Editing an antibody Fv against an acyl carrier protein

The target, an acyl carrier protein from Eubacteriales: MLACSNVILNNKEVRISIFNGGITNMDKKEILKMILDNLEIEDDLGFDAELDKLEQWDSMAVIAFIAFADDKFNKSISVSNIKSCRTIGDLVDLLL

The starting antibody: VH: QVQLVQSGAEVKKPGASVKVSCKASGYTYTDYSIHWVRQAPGQGLEWMGETIFEVNFSTYNEKFKGKATMTRDTSTSTAYMELSSLRSEDTAVYYCTIRTRSSRIFQYWGQGTLVTVSS VL: DIVMTQTPLSLSVTPGQPASISCRSSQSLLLSNGNSRLEWYLQKPGQSPKLLIYKASNRFSGVPDRFSGSGSGTGFTLKISRVEAEDVGVYYCFQNTPFTRTFGGGTKLEIK

This is the structural model for those sequences.
């Protein structure tokens, strides 16, 4: 059921989020769609889409993604984590 | 009307610090970044870095890490850039400008602040 | 780092004649939607820079029709169909890749 244990330091917070939201059980395709919505992208993009080729991917979008990850997935993600991401698939992997 | 008004010209000695301000007025949106651009005498424009206004998060051009510190104050709608350990090479006009998520352009610019570093 | 190279470094133009300024990037600025992360700015003498063109070819509001931008990917051109005295200044291309923004070196336009 759960695949989220590899990302978060605070196991209690992850467990509370799991009981309340079920977000951490989502498959990669569902997470991809949520990320596209957060970025306000209407196009149907795949996991291999390169972030630096997206008009919507700017420094403020990075900060919005960090807030989104905390709010929806109870994940604590840093800017340096995101700077190491090249594709949308890499962002999805941060939320697993 | 949106305006960016910068603090006045400064004359400093080598080794000193200077803090330049950039006050935004007439701007109703909050999801923007404030950028700093340097222009040394007779030279071109150089992007120095940005501060994401809402969260006070700054990123820097590598050239200016350790030289520049960028911050902001939401209560006064003012951005700051501090330059430390000034050298004569830091003599330049420093501009502020903003970029919003919706427009993604440098539409509004401050008037520029001349910082002169001389012994 | 993305290097932006402008040519020529300067040009002197008789009023009413056309002008053309080139900008090359060391990496493609092409986005998935077909736009490019390329802007053109004019800095008139004694003034702050002003936006002319965004997304390589879109003229900003209030910019005269004599200004046009073209190009995609790594090669871009700013054209002025008929140069006027008020067009004097330094023209900069600018690339807006998140966290790694770069201006070109500038092209000075003078009236002959």
């Amino acid at each position: 059921m759960l695949a989220c244990s590899n990302v978060i330091l605070n196991n209690k917070e992850v467990r509370i989020s799991i009981f309340n939201g079920g977000i951490t059980n989502m498959d990669k395709k569902e997470i991809l769609k949520m990320i596209l919505d957060n970025l306000e992208i209407e196009d149907d993009l795949g996991f291999d889409a390169e972030l630096d080729k997206l008009e919507q991917w700017d420094s403020m979008a990075v900060i919005a993604f960090i807030a989104f990850a905390d709010d929806k997935f109870n994940k604590s993600i840093s800017v340096s984590n995101i700077k190491s991401c090249r594709t949308i698939g890499d962002l999805v992997d941060l939320l697993l | 009307q949106v305006q960016l008004v910068q603090s006045g010209a400064e004359v400093k000695k080598p080794g000193a610090s200077v803090k330049v301000s950039c006050k935004a007025s007439g701007y109703t949106y909050t999801d923007y970044s404030i950028h700093w651009v340097r222009q040394a005498p007779g030279q071109g424009l150089e992007w120095m870095g940005e501060t994401i206004f809402e969260v006070n998060f700054s990123t820097y051009n590598e050239k200016f890490k350790g030289k520049a510190t960028m911050t902001r104050d939401t209560s006064t709608s003012t951005a700051y850039m501090e330059l430390s350990s000034l050298r004569s090479e830091d003599t330049a006009v420093y501009y502020c400008t903003i970029r919003t998520r919706s427009s993604r352009i440098f539409q509004y610019w401050g008037q520029g602040t001349l910082v002169t570093v001389s012994s | 780092d993305i290097v932006m190279t402008q040519t020529p470094l300067s040009l002197s133009v008789t009023p009413g004649q056309p002008a053309s300024i080139s900008c090359r990037s060391s990496q493609s600025l092409l986005l998935s939607n077909g736009n490019s992360r390329l802007e053109w700015y004019l800095q008139k003498p004694g003034q702050s820079p002003k936006l002319l063109i965004y997304k390589a070819s879109n003229r900003f509001s209030g910019v005269p029709d004599r200004f046009s931008g073209s190009g995609s990917g790594t090669g871009f051109t700013l054209k002025i169909s008929r140069v006027e005295a008020e067009d004097v200044g330094v023209y900069y291309c600018f690339q807006n890749t998140p966290f790694t923004r770069t201006f070109g070196g500038g092209t000075k336009l003078e009236i002959k």

The Fv sits over the target's loop from Leu54 to Asp58, with its acidic side chains and exposed backbone, and over helical residues including Lys53, Ser59, Met60, Val62, Ile63, Val79 and Lys83. Antibody residues are marked VH or VL and numbered sequentially along each chain; unmarked residues are the target's. All structures and binding outcomes here are computed, and none has been measured. Each candidate is compared with the baseline, the best design so far.

What happens to binding with glycine in place of VH Asp31, tyrosine in place of VH Ser33 and arginine in place of VL Phe99? The CDR-H1 pair only graze Met60, while the CDR-L3 phenylalanine rests against Ser59, Val62 and Lys83.

Result: predicted binding is impaired. The pose shifts, VH Tyr33 hydrogen-bonds to Asp58, and VL Arg99 lies against Trp57. VL Arg37 loses its backbone bonds and VH Lys65 approaches the like-charged Lys83, costs that may outweigh the gains.

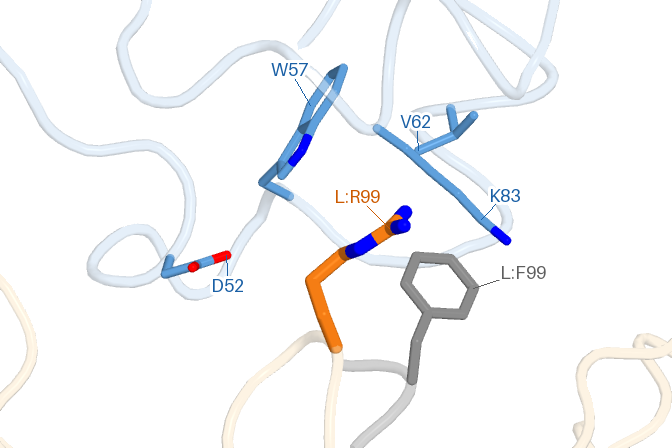
Arginine (orange) in place of VL Phe99 (gray, old binder overlaid on the new pose), with the target's Trp57, Val62 and Lys83 in blue. These views use one predicted model apiece and draw its polar contacts as dashes; the text goes by what most predictions agree on, which may be fewer bonds.

Do serine in place of VH Arg101 and tyrosine in place of VL Arg37 make a weaker or stronger partner? The CDR-H3 arginine lies against Met60, and the CDR-L1 arginine hydrogen-bonds to the backbone of Leu54 and Trp57.

Result: far weaker, the prediction suggests, with no reliable placement on the target. Arginine can donate to several backbone carbonyls at once, which tyrosine cannot, but either edit could be responsible.

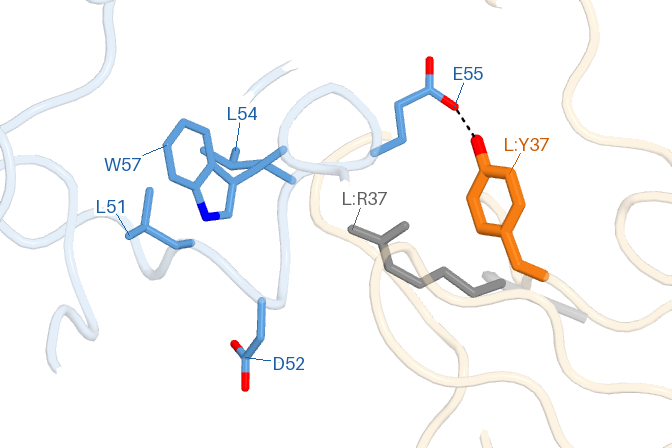
Tyrosine in place of VL Arg37, with Leu54, Glu55 and Trp57.

Is binding kept, gained or lost with lysine in place of VH Thr100, tryptophan in place of VH Arg101 and lysine in place of VL Pro98? The threonine brushes Met60, the arginine packs against it, and the CDR-L3 proline meets Asp58.

Result: a large loss is expected, and the pose becomes uncertain. Adding positive charge near an acidic loop is apparently not enough; crowding or a changed loop shape may be the trouble.

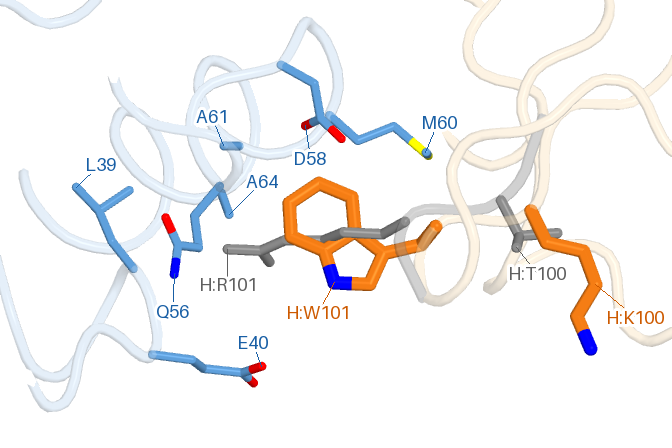
Tryptophan and lysine in place of VH Arg101 and VH Thr100, overlaid on the earlier pose, with Glu40, Asp58 and Met60.

Would serine in place of VH Glu50 and threonine in place of VL Phe99 bind better or worse? The CDR-H2 glutamate hydrogen-bonds to Ser59, which the phenylalanine also covers.

Result: much worse than the baseline in the model, which finds no dependable pose. Both side chains shrink, plausibly leaving Ser59 unsupported by either chain.

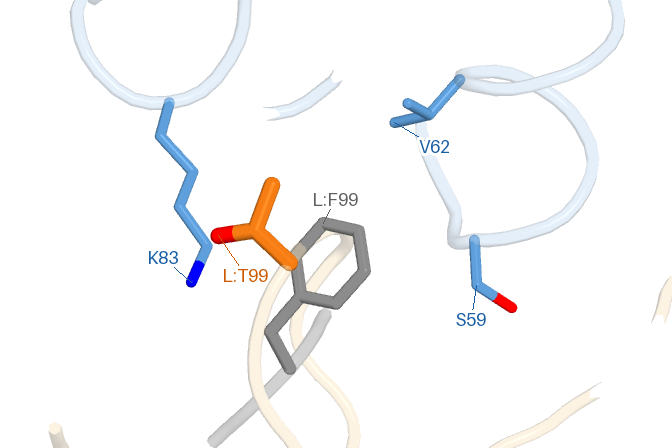
Threonine in place of VL Phe99, with Ser59, Val62 and Lys83.

Is leucine in place of VH Phe57, with glutamine in place of VL Arg101, an upgrade? The CDR-H2 ring covers Ile63 and Val79; the CDR-L3 arginine just reaches Ser59.

Result: more of a predicted sidegrade, so the baseline stays. Leucine covers the same residues and glutamine makes no lasting contact. This nonpolar patch seems to need hydrophobic bulk without requiring a ring.

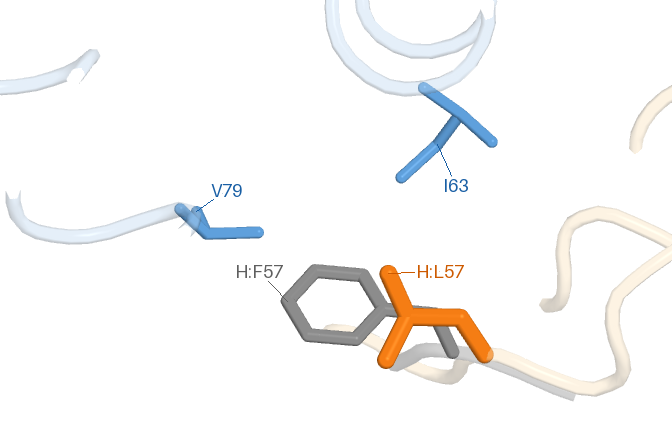
Leucine in place of VH Phe57, with Ile63 and Val79.

How does binding respond to glycine in place of VH Arg101 and glutamate in place of VL Asn33? The arginine leans on Met60, and the CDR-L1 asparagine hydrogen-bonds to Glu55.

Result: computed binding weakens. Glycine gives up Met60, glutamate puts a negative charge beside Glu55, and VL Arg37 trades its backbone partners for Asp52. Lost packing and repulsion probably both contribute.

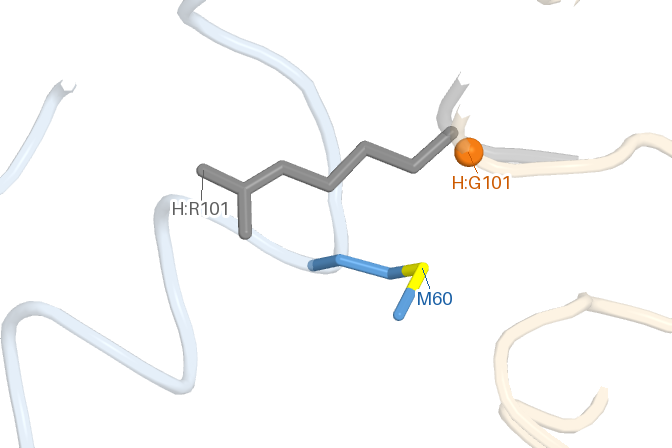
Glycine in place of VH Arg101, with Met60 and the old binder overlaid on the new pose.

Is the Fv a weaker or stronger partner with tyrosine in place of VH Thr59, glutamate in place of VL Ser32 and leucine in place of VL Arg101? The CDR-H2 threonine has no stable contact, the CDR-L1 serine hydrogen-bonds to the Lys53 backbone, and the arginine skims Ser59.

Result: stronger, by prediction, and all three edits enter the baseline. VH Tyr59 reaches Ser59 and Val79, bonding to the Ser59 backbone. VL Glu32 keeps the main-chain bond to Lys53 and touches Leu45, while VL Leu101 stays clear. VL Arg37 adds the Asp52 backbone and VL Pro98 adds Trp57. Broader coverage may explain the gain, though no edit is isolated.

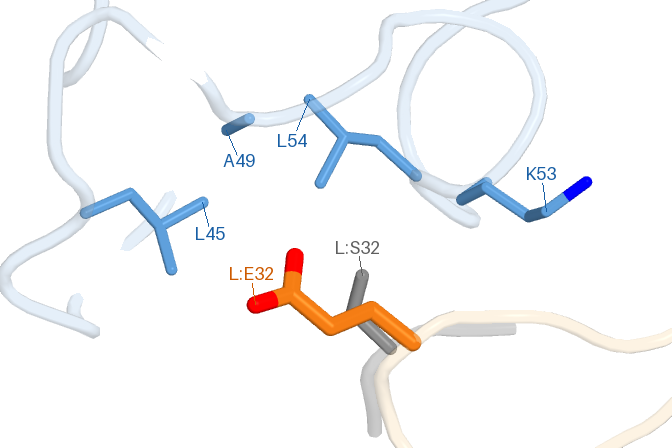
Glutamate in place of VL Ser32, with Leu45 and Lys53.

Will glutamine in place of VH Tyr59 and phenylalanine in place of VL Pro98 keep, gain or lose binding? The tyrosine spans Ser59 and Val79, and the proline sits against Trp57 and Asp58.

Result: a loss is predicted. Glutamine only grazes Ser59 and Lys83. VL Phe98 meets Asp58, Ser59 and Val62 but leaves Trp57, and this seems not to repay the missing tyrosine ring.

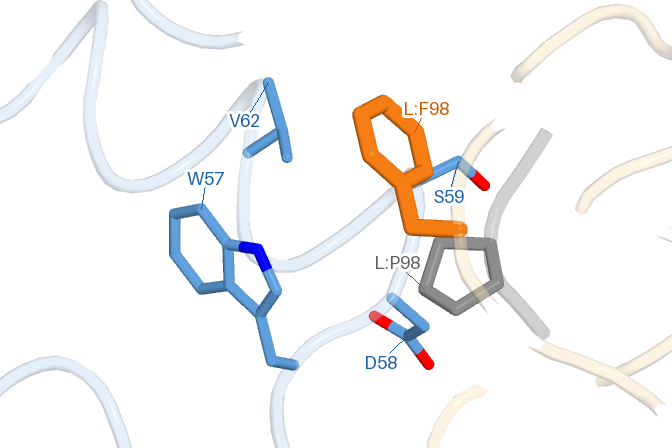
Phenylalanine in place of VL Pro98, with Trp57, Asp58, Ser59 and Val62.

Would leucine in place of VH Arg104 and histidine in place of VL Pro98 bind better or worse? The CDR-H3 arginine forms a salt bridge with Asp58, which the proline also touches.

Result: far worse in the prediction, with no trustworthy pose. Leucine cannot pair with a carboxylate, and histidine lacks proline's backbone constraint, so both sides of the Asp58 contact may suffer.

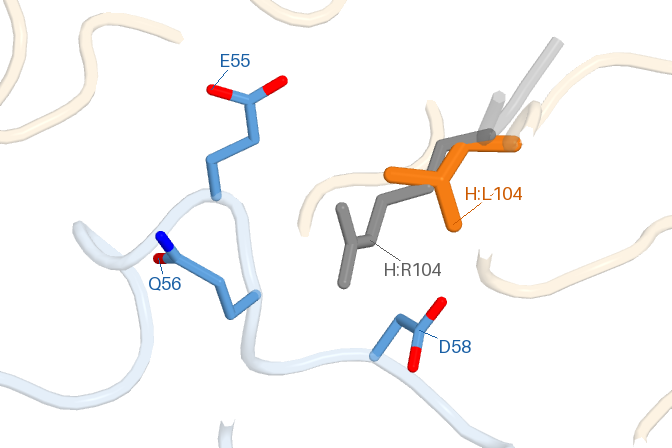
Leucine in place of VH Arg104, with Glu55, Gln56 and Asp58.

Are aspartate in place of VH Glu50 and methionine in place of VL Arg37 an upgrade? The glutamate bonds to Ser59, and the arginine to the backbone of Asp52, Leu54 and Trp57.

Result: no, a large predicted downgrade. Aspartate keeps the Ser59 bond, though VH Tyr59 loses its hold there, and VH Arg101 gains a salt bridge with Glu40. Methionine merely brushes Glu55. As with tyrosine at this position, losing the arginine's backbone bonds is a likely cause.

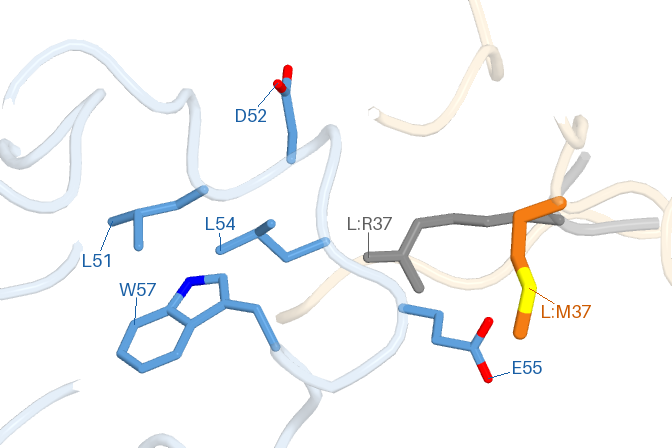
Methionine in place of VL Arg37, with Asp52, Leu54, Glu55 and Trp57.

What do asparagine in place of VL Pro98 and tyrosine in place of VL Phe99 do to binding? Together these CDR-L3 residues cover Trp57, Asp58, Ser59, Val62 and Lys83.

Result: modelled binding is severely impaired. Asparagine keeps only Trp57. Tyrosine retains Val62 and Lys83 and bonds to the Ile82 backbone, but leaves Ser59. Uncovering Asp58 and Ser59 may cost more than the new bond returns.

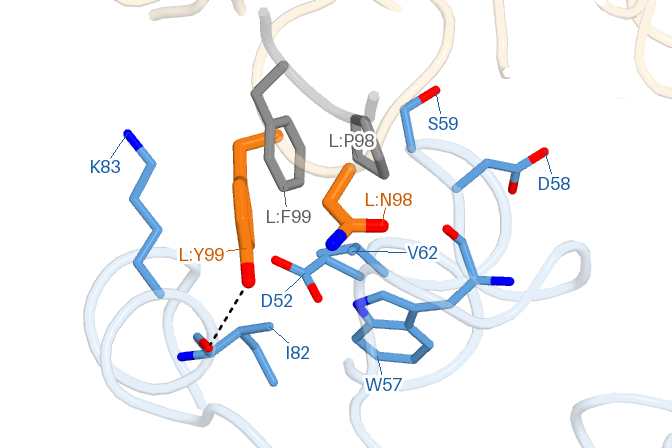
Asparagine and tyrosine in place of VL Pro98 and VL Phe99, with Asp58, Ser59, Val62 and Ile82.

Do phenylalanine in place of VH Ile52, isoleucine in place of VH Phe53 and tyrosine in place of VH Phe57 make a weaker or stronger partner? In CDR-H2, the first touches Ser59 and Met60, the second has no regular contact, and the third covers Ile63 and Val79.

Result: neither, by prediction, and the baseline stands. VH Phe52 extends to Ile63, VH Ile53 stays clear, and VH Tyr57 keeps the old contacts. VH Tyr59 switches from Ser59 to Lys83 and VH Arg101 leaves Met60, so gains and losses may cancel.

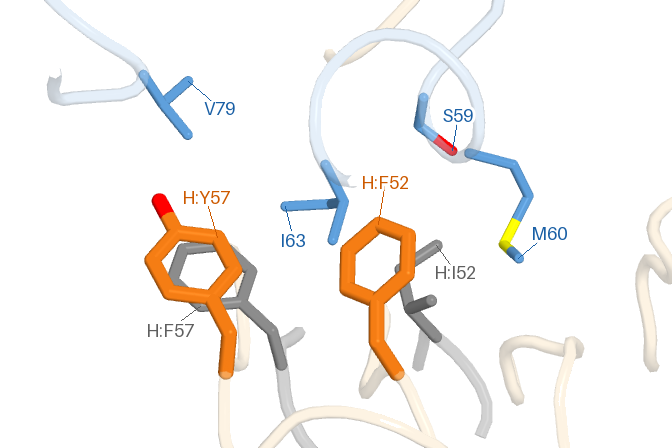
Phenylalanine and tyrosine in place of VH Ile52 and VH Phe57, with Ser59, Met60, Ile63 and Val79.

Is binding kept, gained or lost with phenylalanine in place of VH Tyr32 and isoleucine in place of VL Leu31? The CDR-H1 tyrosine skims Met60, and the CDR-L1 leucine rests on Lys53 and Glu55.

Result: some binding is expected to be lost. Both replacements touch the same residues as before, so the contacts do not explain it.

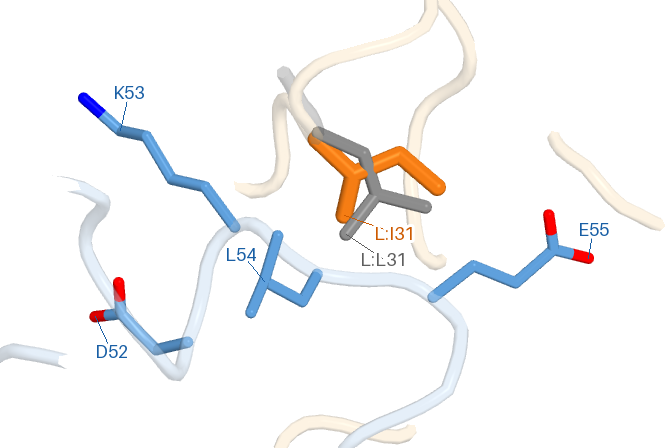
Isoleucine in place of VL Leu31, with Lys53 and Glu55.

Would methionine in place of VH Arg101 and leucine in place of VL Phe99 bind better or worse? The arginine contacts Met60, and the ring contacts Ser59, Val62 and Lys83.

Result: worse than the baseline, as computed. Methionine still meets Met60. Leucine keeps Ser59 and Val62, adding a backbone hydrogen bond with Ser59, but drops Lys83, and VH Val55 leaves Ile63. Hydrophobicity alone seems not to replace the original charge and shape.

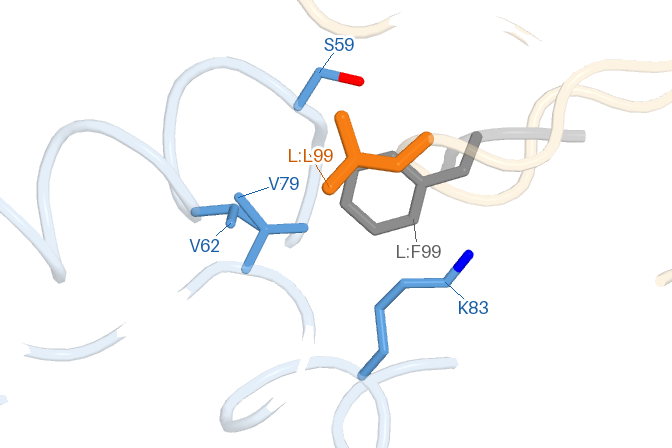
Leucine in place of VL Phe99, with Ser59, Val62 and Lys83.

Is phenylalanine in place of VH Ile52, with tyrosine in place of VH Arg99, an upgrade? The isoleucine touches Ser59 and Met60, while the CDR-H3 arginine hardly reaches Met60.

Result: yes, a predicted upgrade, and both edits join the baseline. VH Phe52 adds Ile63. VH Tyr99 packs against Asp58 and Met60 and hydrogen-bonds to Asp58, its ring and hydroxyl suiting these nonpolar and acidic neighbours. VH Tyr59 moves from Ser59 to Lys83, and VL Arg37 releases Trp57. Since VH Phe52 appeared earlier without net gain, the tyrosine is the likelier contributor, though it is not tested alone.

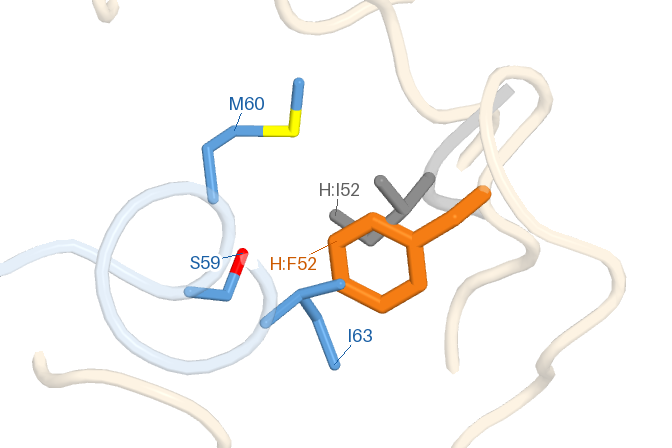
Phenylalanine in place of VH Ile52, with Ser59, Met60 and Ile63.

How does binding change with tyrosine in place of VH Phe57 and leucine in place of VH Phe106? The first covers Ile63 and Val79; the second, in CDR-H3, has no persistent target contact.

Result: predicted binding is about unchanged, and neither edit is kept. Tyrosine covers the same patch and leucine stays clear. VH Arg104 loses its salt bridge without evident cost, perhaps because VH Tyr99 also holds Asp58.

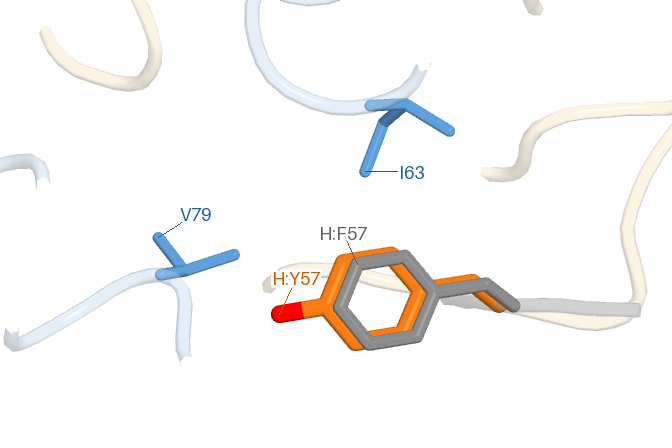
Tyrosine in place of VH Phe57, with Ile63 and Val79.

Do threonine in place of VH Tyr59, tyrosine in place of VH Arg104 and serine in place of VL Glu32 make a weaker or stronger partner? The tyrosine meets Val79 and bonds to Lys83, the arginine touches Gln56 and pairs with Asp58, and the glutamate lies along Lys53.

Result: weaker, according to the model. Threonine loses contact, serine bonds to the Lys53 backbone, and VH Tyr104 lies against Glu55, Gln56 and Asp58 without a salt bridge. Undoing two previously adopted edits may explain the drop, as may removing the charge.

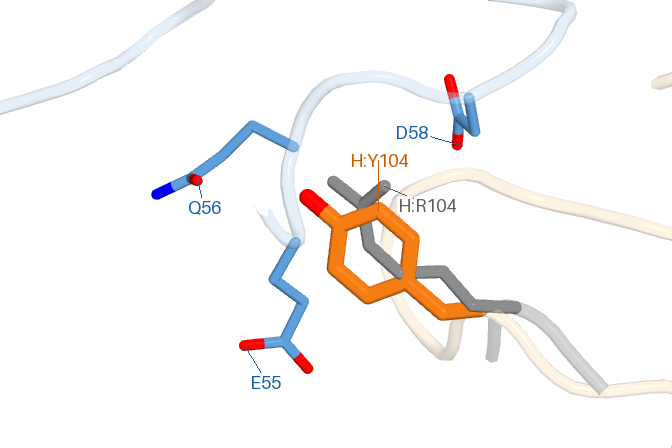
Tyrosine in place of VH Arg104, with Glu55, Gln56 and Asp58.

The best design carries VH Phe52, VH Tyr59, VH Tyr99, VL Glu32 and VL Leu101. It is predicted to bind far better than the start, with a confidently modelled interface.

Its sequence: VH: QVQLVQSGAEVKKPGASVKVSCKASGYTYTDYSIHWVRQAPGQGLEWMGETFFEVNFSYYNEKFKGKATMTRDTSTSTAYMELSSLRSEDTAVYYCTIYTRSSRIFQYWGQGTLVTVSS VL: DIVMTQTPLSLSVTPGQPASISCRSSQSLLLENGNSRLEWYLQKPGQSPKLLIYKASNRFSGVPDRFSGSGSGTGFTLKISRVEAEDVGVYYCFQNTPFTLTFGGGTKLEIK

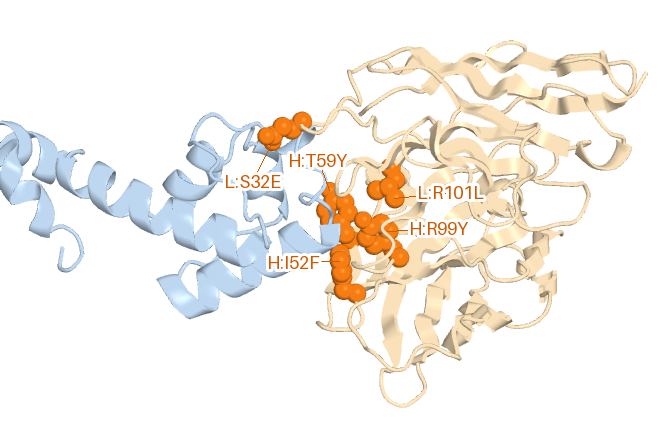
The final complex, with the target pale blue, the binder pale orange and the changed side chains as orange spheres.

On the target's helical surface, the predictions favor aromatic coverage: VH Phe52 over Met60 and Ile63, VH Tyr59 at Val79 and Lys83, and VL Phe99 over Ser59, Val62 and Val79. VH position 57 accepts leucine, phenylalanine or tyrosine, while VH Glu50 supplies a hydrogen bond to Ser59.

Around the acidic loops, they favor donors and well-placed positive charges: VH Tyr99 and VH Arg104 at Asp58, VH Arg101 at Glu40 and Met60, VL Asn33 and VL Lys55 at Glu55, and VL Arg37 on the backbone. VL Leu31 and VL Glu32 cover Lys53, and VL Pro98 fits against Trp57 and Asp58.

They disfavor a negative charge beside Glu55, shortening VH Glu50, and replacing VL Arg37, VL Pro98, VL Phe99, VH Arg101 or VH Arg104, although each of these edits comes with others. The predicted gains instead accompany tyrosines at positions that previously made little or no contact, with the established contacts largely preserved.